# Design review: a nanobody against a plant peptidase M1 protein

The target is a flowering-plant sequence annotated as a peptidase M1 leukotriene A4 hydrolase/aminopeptidase C-terminal domain-containing protein.

Target sequence: MANEFKLGRMPGEDEVADWRGQEWELYLENLPKPIEPSQVVELNSRFRLAESKDYDVKVTFLLLAIASNCKDYLGEVERTLKEVGRKKYLVALYRALVEGNGNEEEKILAKQVFAAARETYHPIVQGGIETILNKHC

The site is mostly helical, with a hydrophobic patch bordered by acidic and basic side chains. The binder is a 118-residue nanobody, numbered sequentially rather than by an antibody scheme.

Starting design: QVQLVESGGGLVQPGGSLRLSCVASGFSIDFYSINWFRQAPGKEREFVAGVSLFGGRAYYADSVKGRFTVSRDDAKNTVYLQMNSLKPEDTGVYYCKRVGLLPSDDLWGQGTQVTVSS

The predicted pose of the binder on its target:
Amino acid sequence: MANEFKLGRMPGEDEVADWRGQEWELYLENLPKPIEPSQVVELNSRFRLAESKDYDVKVTFLLLAIASNCKDYLGEVERTLKEVGRKKYLVALYRALVEGNGNEEEKILAKQVFAAARETYHPIVQGGIETILNKHC
Amino acid sequence: QVQLVESGGGLVQPGGSLRLSCVASGFSIDFYSINWFRQAPGKEREFVAGVSLFGGRAYYADSVKGRFTVSRDDAKNTVYLQMNSLKPEDTGVYYCKRVGLLPSDDLWGQGTQVTVSS
Repeated sequence: MANEFKLGRMPGEDEVADWRGQEWELYLENLPKPIEPSQVVELNSRFRLAESKDYDVKVTFLLLAIASNCKDYLGEVERTLKEVGRKKYLVALYRALVEGNGNEEEKILAKQVFAAARETYHPIVQGGIETILNKHC
Repeated sequence: QVQLVESGGGLVQPGGSLRLSCVASGFSIDFYSINWFRQAPGKEREFVAGVSLFGGRAYYADSVKGRFTVSRDDAKNTVYLQMNSLKPEDTGVYYCKRVGLLPSDDLWGQGTQVTVSS
């Protein structure tokens, strides 16, 4: 699955024709990170992963974009953080934003979005995100 | 100390079963994808099985589908690989891997040897 990307190739049309959310999620998780931001954009232009209605796929793609310093999707990250309530999505995205290597823009975004959206999160999730932000910001 | 420790390998006859454990220390497995890989002598390390981070569904290489089952015990911070109907081609060192958000955050265990031989 991810082996063809390591060789600098996108997945073949035949390879993805019957992929469901779990195949996409596994593929994206196991890509070498970082990849070039232009490769992140190309993945989305071909497969529309940032527009996926399967949030497991969408969030996994957004994590790849953050890890690859691809700023094109920070707006979608912000929107997603304001839309979802599931702890696994929120914790993963906030961690990605603040644990990135020296990227102050992403840390600022995380703090601003949390300030705006915290009241929509479950209290246990709020506490978990506060811990992440205090440790790294 | 952040680490993964595999155990449960050994020598087994074809058709036999083994259960591997991967115990995590220093972090919670709740927030990571933990995958199993194996490496046969003279070959590259290959994916065996895992659980995707968000979907929570087990995913298997074609060569092990129907024979292997991955599971986790959050209370013990442990991931398991149940291996049934073992074949000689399943021989190798089995590793668990934490898939990090960044490459520097990836974590491998030390591996446990599985040998399937008559």

Initially, binder F54 lies among target V59, L63, Y89 and A92, while the CDR2 backbone hydrogen-bonds to target E25 and E29. All structures and binding changes here are computed, not measured. Each mutant is built on and compared with the baseline, the best design so far.

## 1. D30Y/S52R/D105P

D30Y/S52R/D105P is predicted to hurt binding badly. In the baseline, S52 in CDR2 hydrogen-bonds to target E25, D105 in CDR3 forms a salt bridge with target R95, and D30 in CDR1 makes no lasting contact. The mutant cannot be placed reliably. Arginine may crowd CDR2, or proline may distort CDR3, but the effects are inseparable.

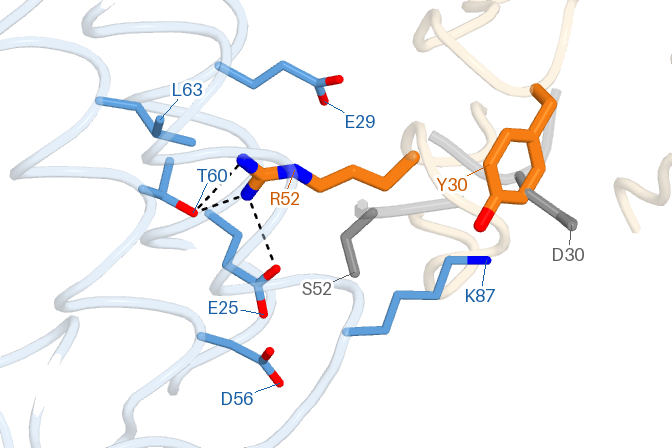
S52R and D30Y near target E25, E29 and K87, with old side chains gray, new ones orange and target residues blue. Here and below, any dashes link polar atoms that lie close in one sampled model; some don't hold up in repeat predictions, and the text doesn't count them.

## 2. S52T/L102F

S52T/L102F probably brings a gain in predicted affinity. T52 gives up serine's hydrogen bond to target E25 but packs against both E25 and L26, plausibly through its added methyl. In CDR3, F102 keeps target A67 and reaches E99 and G100. Binder R57 also gains a hydrogen bond to target Q22. Either substitution could be responsible, and both enter the baseline.

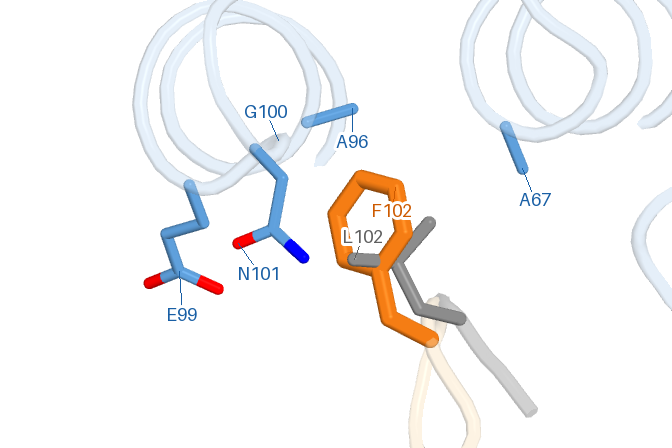
L102F beside target A67, E99 and G100.

## 3. Y59W

Introduced into the baseline, Y59W produces a computed loss in binding. This CDR2 tyrosine rests on target L26, and tryptophan touches both L26 and N30. The extra contact does not explain the loss, though the larger ring may fit less comfortably. Y59 stays.

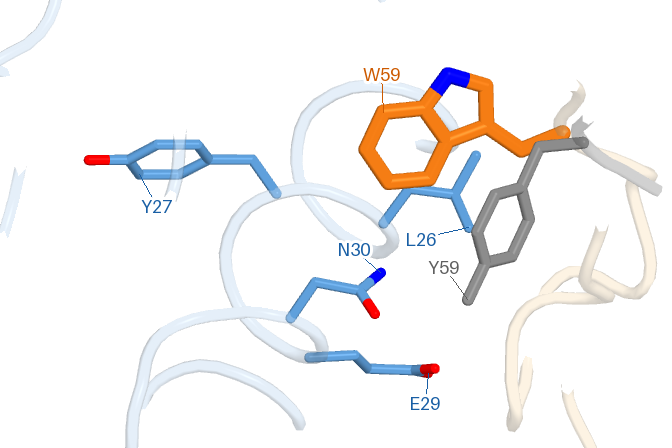
Y59W beside target L26 and N30.

## 4. F54T/G55S

The computed outcome for F54T/G55S is negative for binding. T54 hydrogen-bonds to target T60 but loses phenylalanine's packing on V59, L63, K88 and A92. S55 adds a hydrogen bond to target E25, while binder L53 loses its backbone bond there. New polar contacts apparently cannot compensate for an emptier hydrophobic patch.

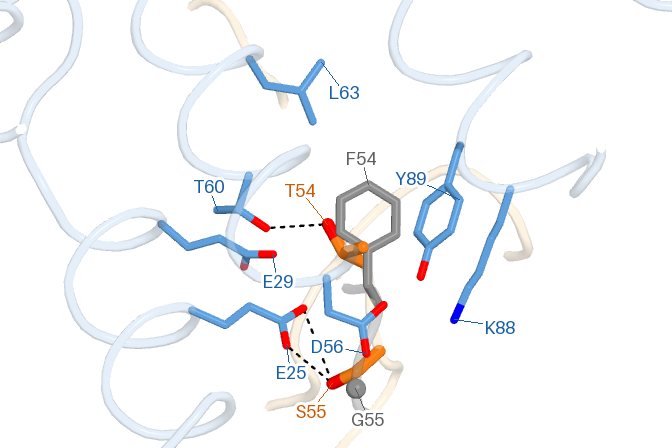
F54T and G55S among target E25, T60, L63 and Y89.

## 5. F31E

The F31E mutant is expected to bind more tightly than the baseline. In CDR1, F31 lies against target K87 and V91. Glutamate keeps the V91 contact and forms a salt bridge with target R95, although binder Y32 loses its hydrogen bond to that arginine. An acid seems to suit this basic edge better than a ring does. E31 is carried forward.

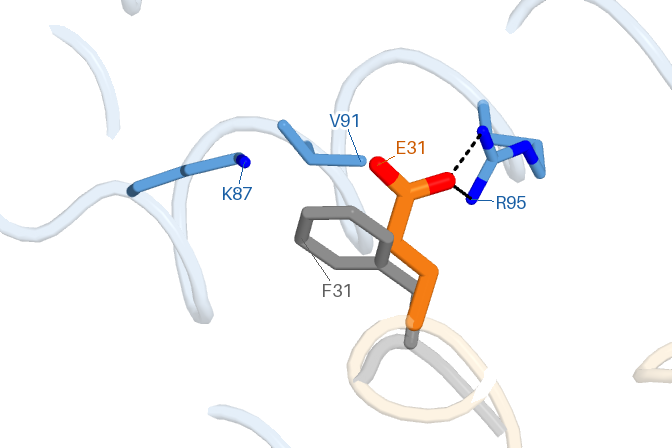
F31E beside target K87, V91 and R95.

## 6. V51L/F54L/G55M

V51L/F54L/G55M seems to hurt modelled binding. L54 no longer reaches target L63, K88 or A92. M55 adds packing on target E25 and D56, and L51 loses valine's marginal contact with E29. Binder S33 and L53 lose hydrogen bonds to target E29 and E25, respectively. Leucine may underfill the patch, but both mutants that replace F54 also replace G55, so either position could matter.

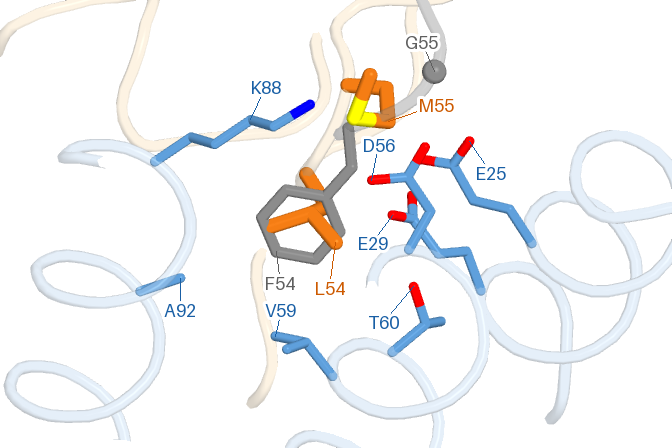
F54L and G55M among target E25, D56, V59 and A92.

## 7. T52R/L53I/Y59W

T52R/L53I/Y59W probably means a large loss in predicted affinity. In the baseline, T52 packs on target E25 and L26, the L53 backbone bonds to E25 and E29, and Y59 meets L26 and N30. No trustworthy pose emerges for the mutant. Both designs with R52 share this problem, suggesting too little room for arginine despite the nearby acids, though neither isolates it.

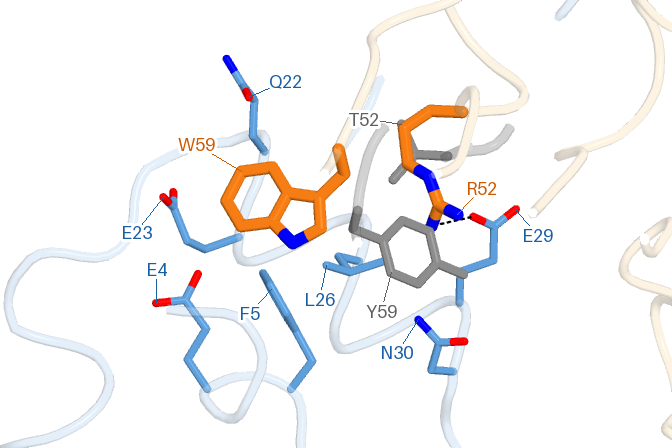
T52R and Y59W near target L26, E29 and N30.

## 8. L101F/D105N

Introduced together, the CDR3 substitutions L101F/D105N produce a computed gain in binding. F101 keeps target L63 and A96 and trades K33 and A67 for A92 and R95. By now D105 lacks its salt bridge and sits near target E99, so neutral asparagine plausibly relieves repulsion. Binder Y32 regains its hydrogen bond to target R95. Both substitutions are kept, with the credit unresolved.

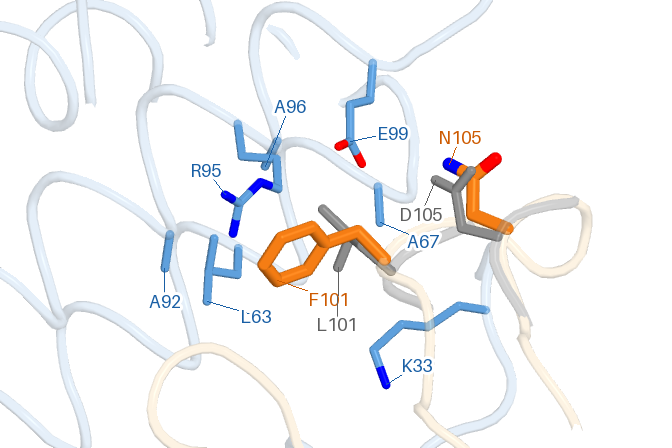
L101F and D105N near target L63, A92, R95 and E99.

## 9. P103W/N105G

For P103W/N105G, the computed result is unfavorable for binding. P103 only grazes target K33, whereas W103 lies on R95 and E99. G105 drops asparagine's faint contact with target E99. The binder shifts, and its E31 loses both V91 and a salt bridge to K87 that it makes in the baseline. A bulkier, looser CDR3 may pull CDR1 out of place.

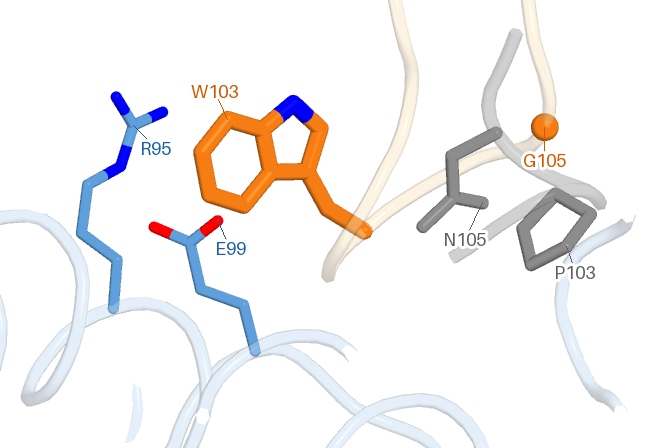
P103W and N105G near target R95 and E99, with the old binder laid onto the new pose.

## 10. S104R

The S104R mutant is expected to bind less tightly than the baseline. S104 in CDR3 has no persistent contact, while arginine hydrogen-bonds to the backbone of target E99 and G100. However, binder F101 loses target A92 and R95, and binder F102 loses E99. The new bonds seem to cost the neighboring packing more than they return.

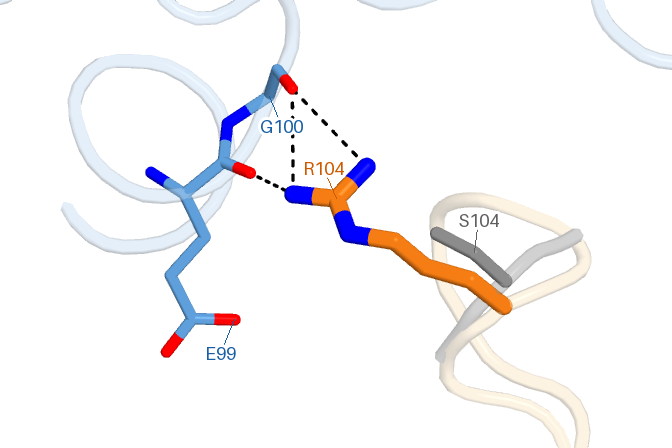
S104R beside target E99 and G100.

## 11. L53F/F102L

L53F/F102L appears to weaken modelled binding. F53 keeps the backbone bonds to target E25 and E29 and adds contact with K88. L102 retains target A67 but not E99 or G100, and binder E31 loses its salt bridge to target K87. Either the larger CDR2 residue or the smaller CDR3 residue could be the cause.

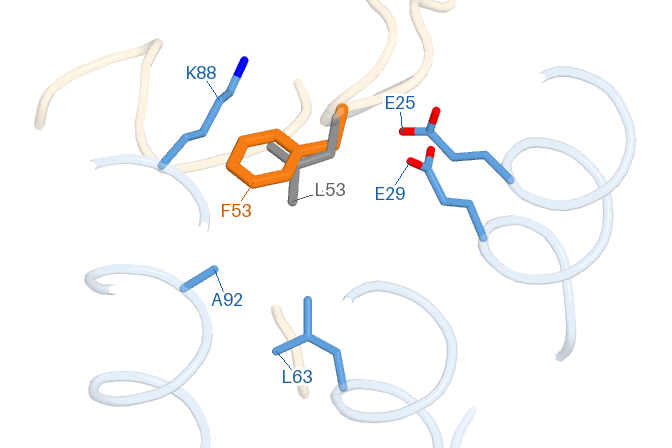
L53F among target E25, E29 and K88.

## 12. S33Q/Y59R/N105G

S33Q/Y59R/N105G likely brings a steep drop in predicted affinity. In CDR1, Q33 merely packs on target E29, where serine makes a hydrogen bond. R59 still bonds to target N30 but loses tyrosine's packing there, and G105 makes no stable contact. The salt bridge from binder E31 to target K87 also disappears. These losses may add up, with no single cause established.

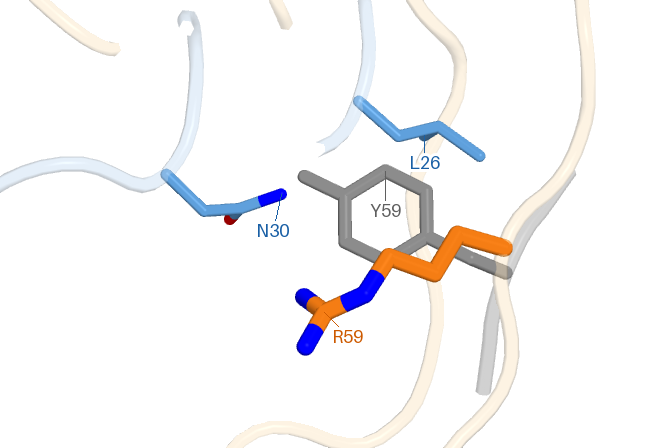
Y59R beside target L26 and N30.

## 13. L53F

Introduced alone, L53F produces a large computed loss in binding. The backbone bonds to target E25 and E29 survive, and the ring reaches A92. Yet binder S33 loses its bond to target E29, and binder Y59 loses N30 altogether. The ring probably disturbs the surrounding fit, which also makes it a suspect in mutant 11.

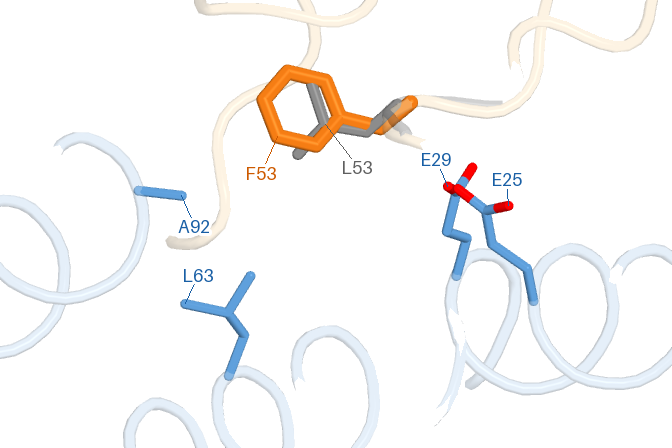
L53F among target E25, E29 and A92.

## 14. R57N/F101L/F102L

The computed outcome for R57N/F101L/F102L is positive for binding. In CDR2, N57 keeps target Q22 but gives up arginine's salt bridge to E23. L101 trades target A92 and R95 for A67, and L102 moves from E99 and G100 to K33, P34 and N101. Binder F54 gains packing on target E25. All three substitutions are kept. Restoring both leucines suggests that the earlier gains may owe more to T52 and N105 than to the rings, although N57 confounds the comparison.

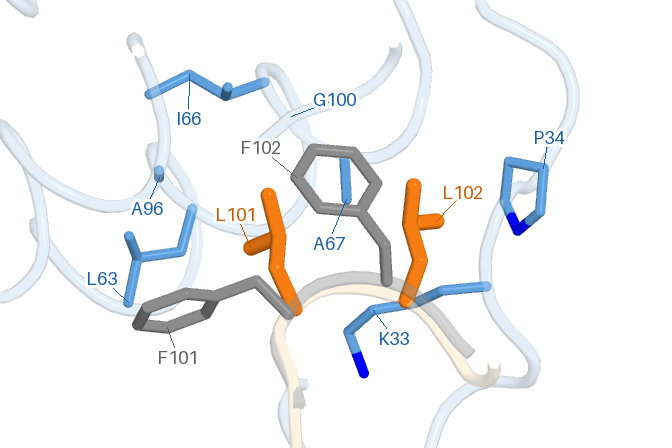
F101L and F102L among target K33, P34, L63 and A67.

## 15. E31F/T52G/N57R

The E31F/T52G/N57R mutant is expected to bind far less tightly than the baseline. F31 forfeits the salt bridges to target K87 and R95, G52 loses threonine's packing on E25 and L26, and R57 contacts Q22 as asparagine does. Binder G55 and Y59 lose hydrogen bonds to target E25 and N30, respectively. The result is consistent with E31 and T52 both mattering.

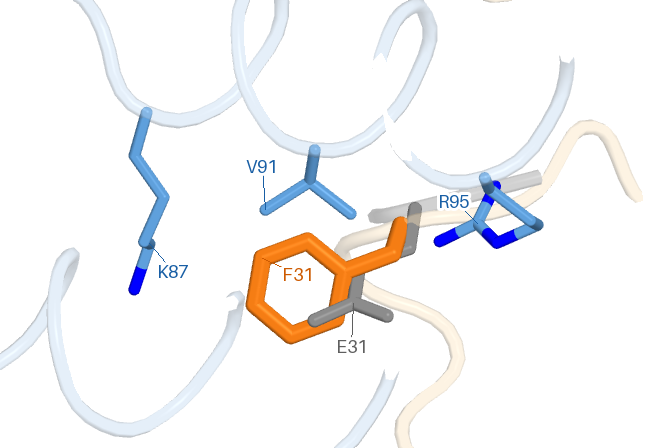
E31F beside target K87, V91 and R95.

## What the target favors

The best design is mutant 14, which differs from the start by F31E/S52T/R57N/D105N. Its predicted binding is far better, and its interface is modelled with confidence.

Final design: QVQLVESGGGLVQPGGSLRLSCVASGFSIDEYSINWFRQAPGKEREFVAGVTLFGGNAYYADSVKGRFTVSRDDAKNTVYLQMNSLKPEDTGVYYCKRVGLLPSNDLWGQGTQVTVSS

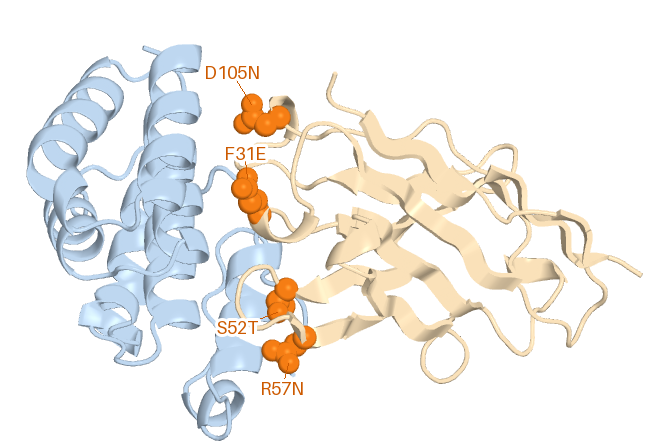
The final complex, with the target pale blue, the binder pale orange and side chains that differ from the start as orange spheres.

The predictions favor a compact CDR2 loop with threonine at 52, leucine at 53 and glycine at 55, its backbone bonded to target E25 and E29. Within that loop, F54 fills the patch around target V59, L63, Y89 and A92. Nearby, binder S33 supplies a short hydroxyl for target E29, and binder Y59 offers a ring and a hydrogen bond to target L26 and N30.

At the basic edge, the predictions favor an acid at binder 31, facing target K87 and R95. Leucines suffice at binder 101 and 102 around target A67. Neutral asparagines at binder 57 and 105 belong to the best combination, though neither is tested alone.

The clearest substitutions to avoid are L53F, Y59W and S104R, each predicted to weaken binding on its own. Arginine at 52, smaller residues at 54 and tryptophan at 103 are disfavored only in combinations. Here, an added contact often comes at the expense of those already in place.